# A minibinder on the strand and loop surface of Peptidase P60

The most distinctive residue of this site is a tryptophan, a broad aromatic side chain on a strand of the target. Near it lie a phenylalanine, a valine and a proline, which together make a greasy patch. Around the patch sit charged residues, notably two arginines and a lysine. The target is Peptidase P60 from Burkholderiaceae; enzymes of the P60 family typically cut peptide bonds in bacterial cell walls. The binder is a minibinder of 86 residues. Every structure and every outcome described here was computed, and none was measured in a laboratory.

Target sequence: MMCTRAEFVAEARTWLHTPFKAQGRLKGIGVDCGGLVVCVAKSFGLTEFDVSGYKLRMGESLATYCEANMQRVALADADAADVLLFQWNGTPSHVAILTDRDHVIHAFVPNKEVIEHRLDDRMRSLIRCAYHVPGVV

Starting binder sequence: QEEQDERNRKTVRSSDELEKEMAAAGKSDEEIMKALLERADGNLAVVIAYLMMSGFQEVLEDAVADIEDLNYKTFFQGIDIMAALN

Predicted starting complex, target first:
Amino acid sequence: MMCTRAEFVAEARTWLHTPFKAQGRLKGIGVDCGGLVVCVAKSFGLTEFDVSGYKLRMGESLATYCEANMQRVALADADAADVLLFQWNGTPSHVAILTDRDHVIHAFVPNKEVIEHRLDDRMRSLIRCAYHVPGVV
Amino acid sequence: QEEQDERNRKTVRSSDELEKEMAAAGKSDEEIMKALLERADGNLAVVIAYLMMSGFQEVLEDAVADIEDLNYKTFFQGIDIMAALN
Repeated sequence: MMCTRAEFVAEARTWLHTPFKAQGRLKGIGVDCGGLVVCVAKSFGLTEFDVSGYKLRMGESLATYCEANMQRVALADADAADVLLFQWNGTPSHVAILTDRDHVIHAFVPNKEVIEHRLDDRMRSLIRCAYHVPGVV
Repeated sequence: QEEQDERNRKTVRSSDELEKEMAAAGKSDEEIMKALLERADGNLAVVIAYLMMSGFQEVLEDAVADIEDLNYKTFFQGIDIMAALN
């Protein structure tokens, strides 16, 4: 299965304002950071992967999931529809979808819902890795 | 604002100390989280930011959705405080 970068981003944008909810997978009702990526990819049949039964403290698990399911790309080459993995204090902690080289869409707890906003220098400094979602062209 | 910033620094420092003490004593992550939340002392948003940057995951994040003082600014202030402690 395949979709374009523009189609992936357009689908992600249909999730705007969905409330943040841990383990949530329902548009308009609740979604978490990983759930957004998984749900958008599943809408195009790009993956069957998901995670349930989250541990209270994940350690390196989020990075492991990214490495197992996506293709690492150089941060300088990351573009629309690619996924950014963030680390807060050395621990892989959050994922967001690039909507272009300067903006992200993500389910982020401090924003309480899915929003799209400019990727400022503060967040850029916390990027650990960038990934390409297989099947996005 | 300077007094609030100092309270935030103290909260992050004491949270870090308690987490390390409890971890060394073999306490579970659930026990640690509960202790930190009980000791939030009116600075809950900063304790939550501490927990998030210490790797406590999405179950905790769902529980904090209604906290007014938890926002982009307070979250990244917590990160900056932790960076300064190291």

The tryptophan is Trp88, and its greasy neighbors are Phe108, Val109 and Pro110. In the starting model, the binder's helix 5 covered this patch with Phe75 and Phe76, while binder Tyr72 packed on target Phe108 and Met123 and hydrogen-bonded to target Asp120. Binder Met52, on helix 3, packed on target Val109 and Pro110. On the charged rim, binder Glu19 and Asp29 formed salt bridges with target Arg57, and binder Asp80 formed one with target Arg122. This design was the first reference; each mutant below was compared with the reference of its moment.

1. The first mutant carried E61Y, on helix 4, and scored level with the reference, which stayed unchanged. Binder Glu61 had packed on target Phe20 and Val109; Tyr61 kept Phe20 but exchanged Val109 for Lys112. Binder Met52 also lost its packing on Val109 and Pro110. The tyrosine's new contact may have offset those losses.

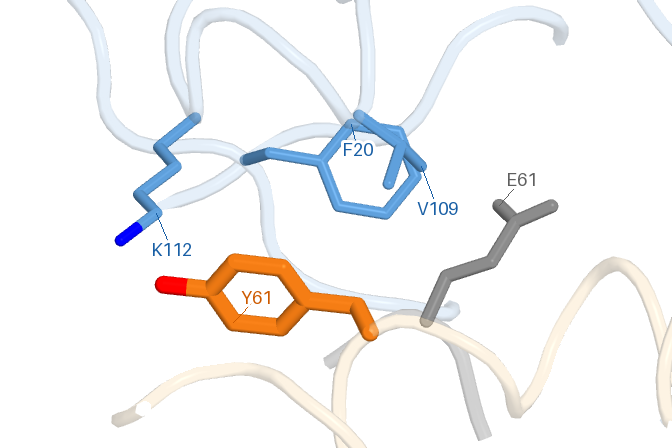
Close-up of E61Y with target Phe20, Val109 and Lys112 in blue, the old side chain in gray and the new one in orange. These views use one predicted model apiece and draw its polar contacts as dashes; some don't hold up in repeat predictions, and the text doesn't count them.

2. The next mutant combined Q57M on helix 4 with F76M and Q77D on helix 5. It scored above the reference, and all three mutations were carried forward. Binder Gln57 had packed on target Met58 and made a backbone hydrogen bond to Leu56; Met57 packed on Ser93 instead. Met76 kept Phe76's contacts with target Arg122, Met123 and Leu126 but gave up Trp88 and Phe108. Residue 77 had no steady contact before or after. Because the mutations came together, the gain cannot be assigned to any one of them.

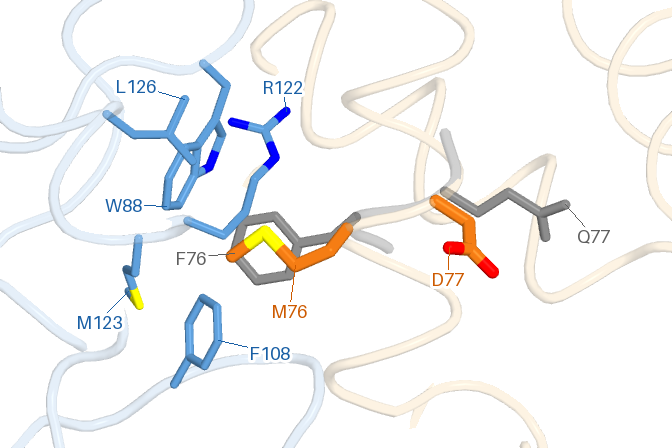
Close-up of F76M and Q77D beside target Trp88, Phe108, Arg122, Met123 and Leu126.

3. N71I, in the loop leading into helix 5, scored far below the reference and was not kept. Binder Asn71 had made only slight contact with target Pro110. With isoleucine there, the modelling gave no placement reliable enough to read contacts from, so the contacts do not explain the size of the drop.

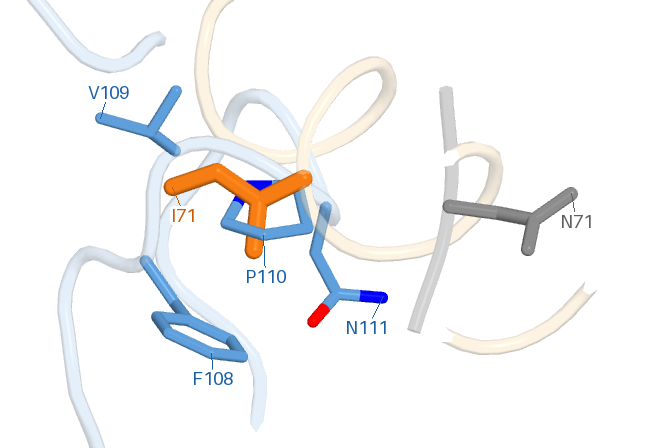
Close-up of N71I, laid onto the earlier design's pose, near target Phe108, Val109, Pro110 and Asn111.

4. S54D, E61M and F75L were made together, on helices 3, 4 and 5, and this mutant scored below the reference. Binder Asp54 gained a salt bridge with target Arg57, but Asp29 lost its own to the same arginine. Met61 left target Lys21 and Ala22 for Val109, and Leu75 still packed on Trp88, Phe108 and Pro110, as Phe75 had. The whole pose also shifted. One new salt bridge replacing another may have brought little net benefit, but the three mutations cannot be separated. The reference stood.

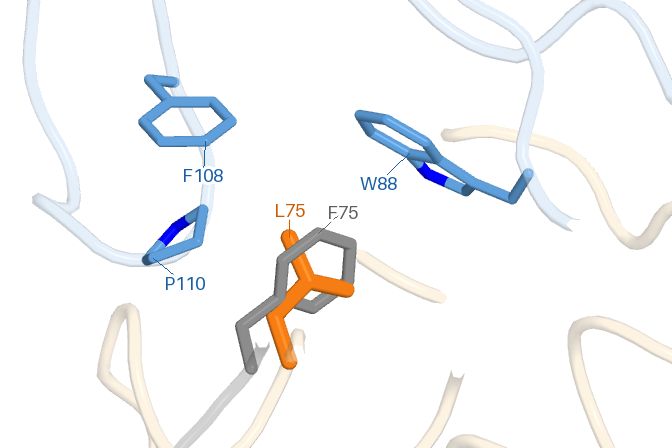
Close-up of F75L against target Trp88, Phe108 and Pro110.

5. Y72K, at the start of helix 5, scored below the reference and was dropped. Binder Tyr72 had packed on target Phe108, Asp120 and Met123 and hydrogen-bonded to Asp120. Lys72 only grazed Pro110, Asn111, His117 and Asp120. A positive charge near an aspartate sounds promising, but lysine has no aromatic ring to cover the greasy residues, which probably cost more.

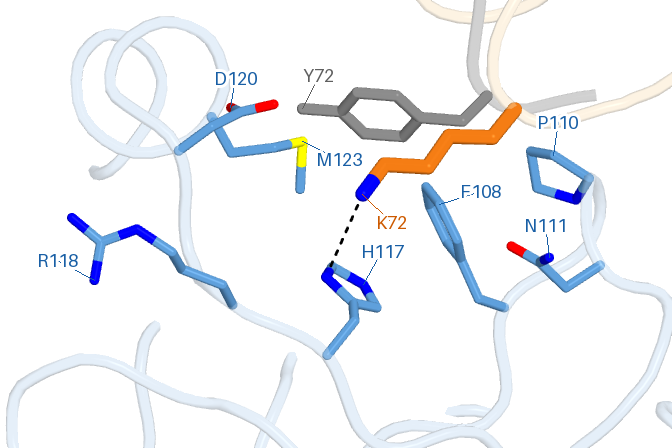
Close-up of Y72K with nearby target residues including Phe108, Asp120 and Met123.

6. N71E returned to the loop before helix 5 and scored far below the reference, which did not change. The starting point was again binder Asn71's light touch on target Pro110, and again no trustworthy placement emerged for the mutant. A greasy side chain and a charged one thus failed alike here, and the contacts do not say why.

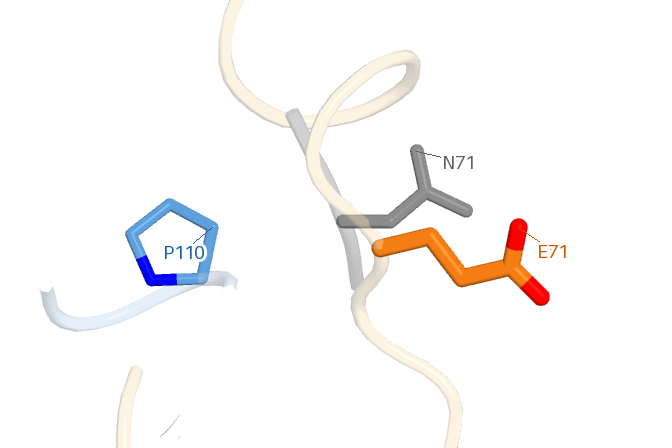
Close-up of N71E near target Pro110.

7. M76F restored the original phenylalanine on helix 5, this time as a single mutation, and scored below the reference. Binder Met76 had packed on target Arg122, Met123 and Leu126; Phe76 kept all three and added Trp88 and Phe108. More contacts therefore did not mean a better score. Flexible methionine may simply fit this spot with less strain than a rigid ring. Met76 stayed.

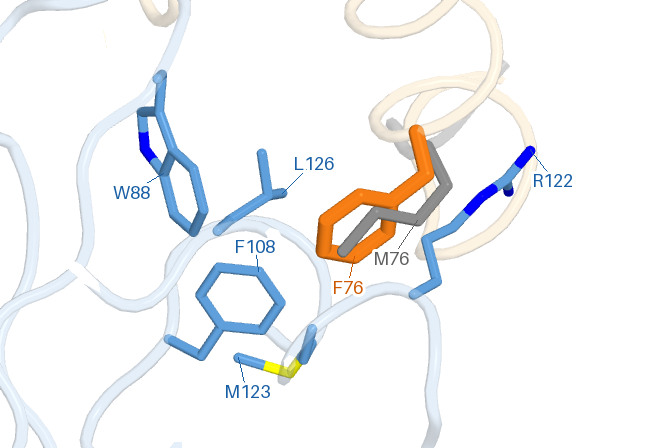
Close-up of M76F with target Trp88, Phe108, Arg122, Met123 and Leu126.

8. M52A, on helix 3, scored below the reference, so methionine was retained. Binder Met52 had packed on target Val109 and Pro110, whereas Ala52 made only glancing contact with Trp88. Binder Glu58 gained a hydrogen bond to target Gln23, yet the mutant still fell short. Alanine is probably too short to fill the space methionine occupied.

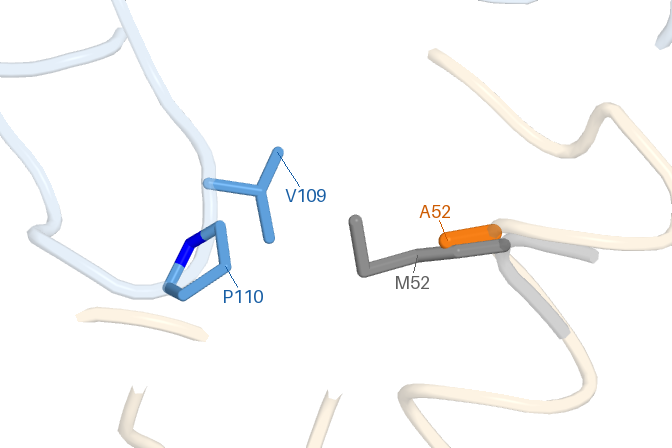
Close-up of M52A near target Val109 and Pro110.

9. Y72H placed a smaller ring at the start of helix 5 and scored below the reference. Binder Tyr72's packing on target Phe108, Asp120 and Met123 disappeared, along with its hydrogen bond to Asp120; His72 hydrogen-bonded to Asn111 instead. The pose shifted, and binder Met52 lost Val109. Histidine is smaller and more polar than tyrosine, so it may cover the greasy residues less well. Tyr72 remained in the reference.

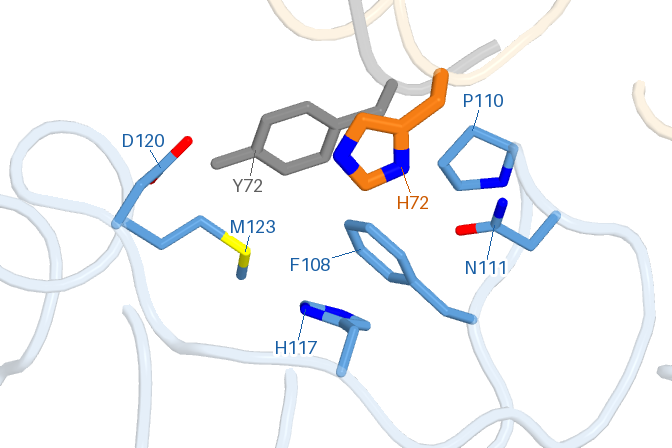
Close-up of Y72H with nearby target residues including Phe108, Asn111, Asp120 and Met123.

10. V64A, near the end of helix 4, scored above the reference and was carried forward. Binder Val64 had packed on target Val109; Ala64 only brushed Val109 and Lys112. The pose shifted, however, and binder Glu61 gained both packing on Val109 and a salt bridge with Arg57, while Glu19 lost its salt bridge to that arginine. The smaller side chain may have let helix 4 settle closer to the target.

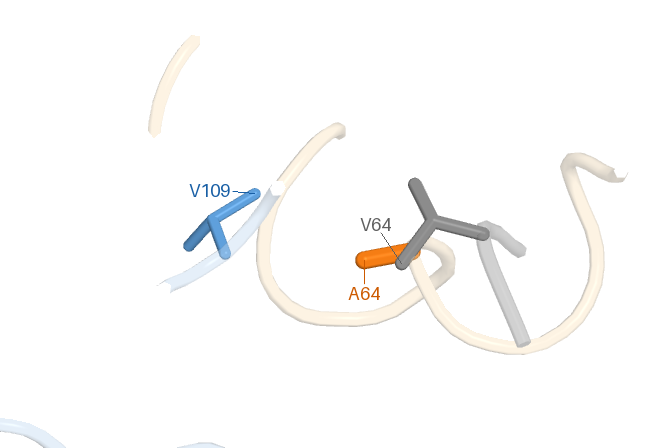
Close-up of V64A beside target Val109.

11. N86Y changed the binder's last residue and scored about the same as the reference, so asparagine was kept. Before and after, residue 86 made only slight contact with target Asn89. The tyrosine's extra size evidently found nothing more to grip in the model, which fits the flat result.

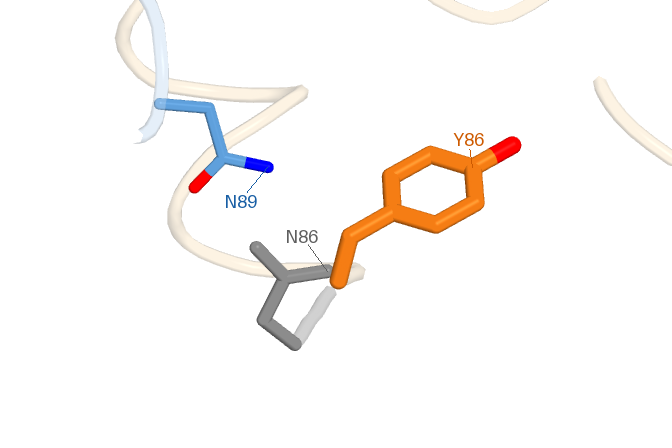
Close-up of N86Y near target Asn89.

12. M57L on helix 4, L70P in the following loop and M82V on helix 5 were made together, and the mutant scored far below the reference. Binder Met57 had lightly touched target Trp88, Leu70 had made a backbone hydrogen bond to Lys112, and Met82 had packed on Asn89. No dependable placement was modelled for the mutant. Proline stiffens the backbone and may have disturbed the loop, but the blame cannot be divided among the three. None was kept.

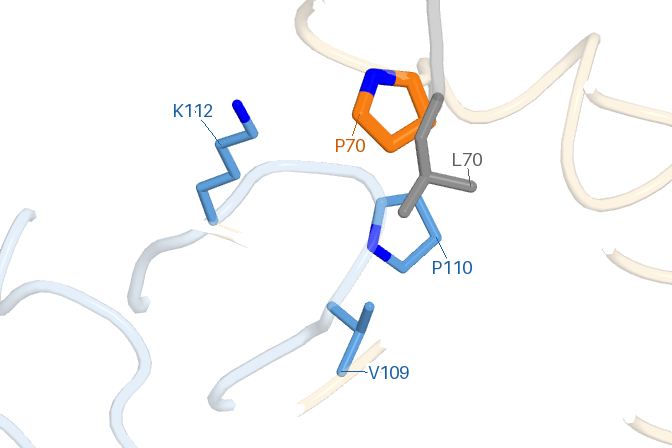
Close-up of L70P near target Val109, Pro110 and Lys112.

13. F75I, on helix 5, scored far below the reference and was rejected. Binder Phe75 had packed on target Trp88, Phe108 and Pro110; Ile75 held only Pro110. The pose shifted too, with binder Asp29 regaining a salt bridge to Arg57 as Glu61 and Asp62 lost theirs. Isoleucine has no flat ring to lay against the target's aromatic residues, a likely part of the loss.

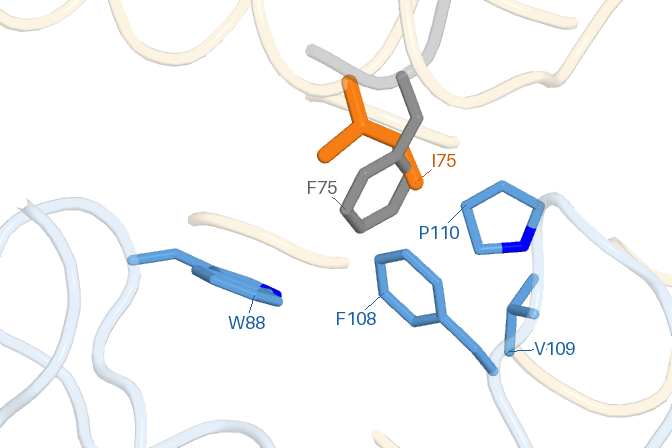
Close-up of F75I with target Trp88, Phe108, Val109 and Pro110.

14. D77Y, also on helix 5, scored far below the reference, which kept its aspartate. In the reference of this stage, binder Asp77 formed a salt bridge with target Arg122. Tyr77 made no steady contact with the target. Losing a negative charge beside a positive arginine plausibly accounts for some of the drop.

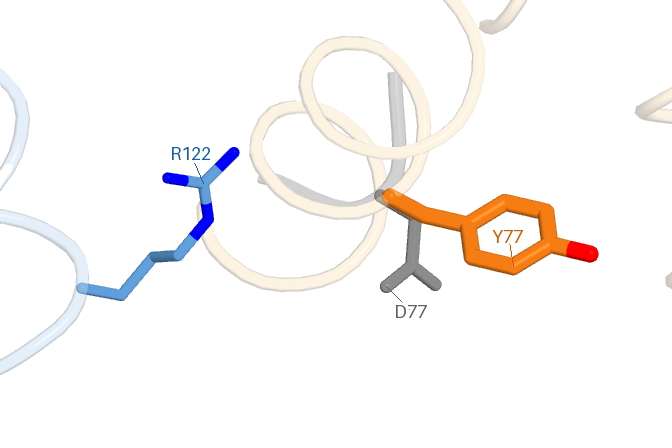
Close-up of D77Y beside target Arg122.

15. F75M gave helix 5 a long, flexible side chain and scored below the reference. Met75 packed on target Trp88, Phe108 and Pro110, just as Phe75 had, and binder Met52 even gained Trp88. The list of contacts therefore does not explain the result, though a methionine may match the aromatic surface less well than a ring. Phe75 stayed.

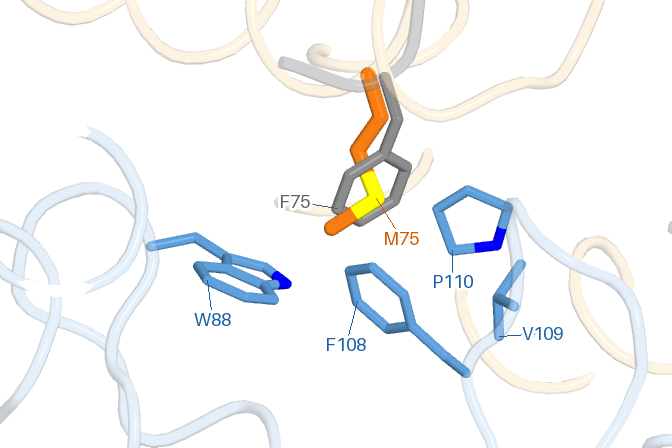
Close-up of F75M with target Trp88, Phe108, Val109 and Pro110.

16. F56R, at the start of helix 4, scored far above the reference and was carried forward. Neither binder Phe56 nor Arg56 had a steady contact with the target in these models. Elsewhere, binder Met52 gained Trp88, and Leu60 and Leu70 gained Val109, while Leu70 lost its backbone hydrogen bond to Lys112. These changes do not clearly explain so large a gain; if position 56 faces water, a charged side chain may suit it better than a greasy one.

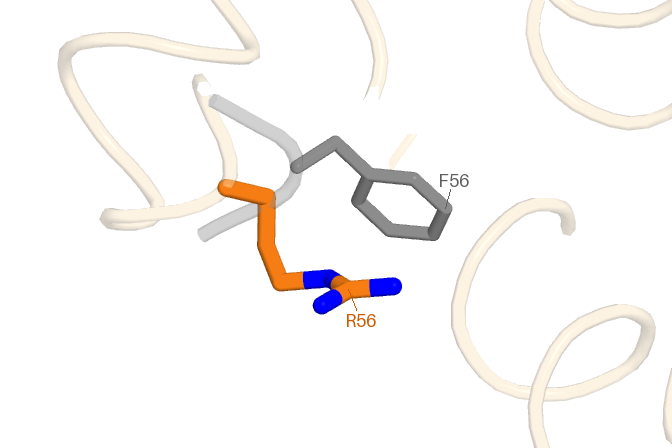
Close-up of F56R, where no target residue is close enough to be drawn.

17. D80N, on helix 5, scored level with the reference, and aspartate was kept. Binder Asp80 had formed a salt bridge with target Arg122, which Asn80 merely touched. Asparagine is similar in size but uncharged, so this particular charge seems to matter little to the prediction.

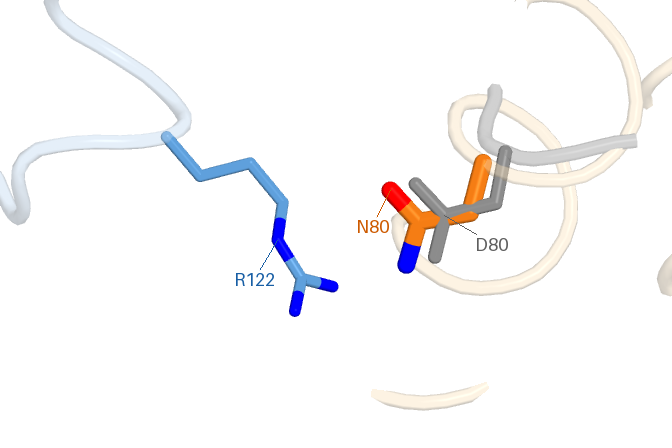
Close-up of D80N beside target Arg122.

The best design was therefore the one carrying Q57M, F76M, Q77D, V64A and F56R. It scored far above the starting design, and its predicted interface was modelled with confidence.

Final binder sequence: QEEQDERNRKTVRSSDELEKEMAAAGKSDEEIMKALLERADGNLAVVIAYLMMSGRMEVLEDAAADIEDLNYKTFMDGIDIMAALN

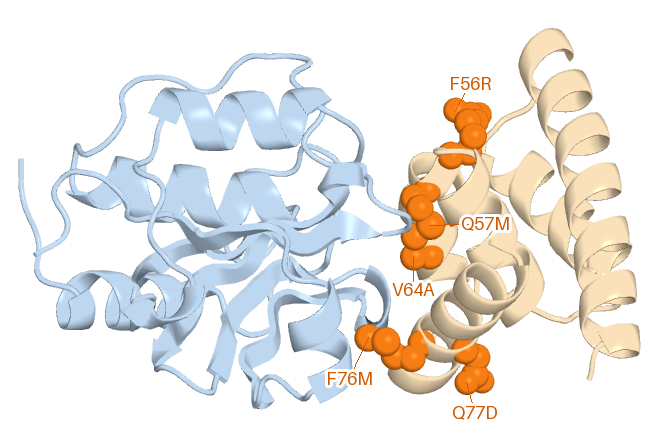
The whole complex, with the target in pale blue, the binder in pale orange and the side chains that differ from the start as orange spheres.

What does this target want from a binder? The predictions favor aromatic side chains at two positions on helix 5. Tyr72 covers target Phe108 and Met123 and hydrogen-bonds to Asp120; lysine and histidine both did worse. Phe75 covers Trp88, Phe108 and Pro110; isoleucine and methionine did worse alone, as did leucine in a combined mutant. Yet aromatic is not always better: at position 76, methionine was preferred to phenylalanine.

Size matters on the other helices. Position 52 favors methionine over alanine beside the greasy patch, while position 64 favors alanine over valine. Arginine at 56 was strongly favored over phenylalanine despite having no steady target contact, a reminder that a residue can matter without touching the target.

Negative charges suit the arginines. In the final model, binder Glu61 and Asp62 form salt bridges with target Arg57. Near Arg122, replacing Asp77 with tyrosine was costly, though Asp80 could become asparagine without a clear change. Glu61 was never tested alone after its salt bridge appeared, so its importance remains open.

The loop before helix 5 calls for caution. Asn71 tolerated neither isoleucine nor glutamate, and proline at 70 belonged to a combination that failed badly, though its own share is unknown. The benefit of Met57 is equally uncertain, since it arrived with other mutations. The last residue, 86, seems free to vary. Above all, counting contacts is not enough: Phe76 touched more of the target than Met76 and still scored lower.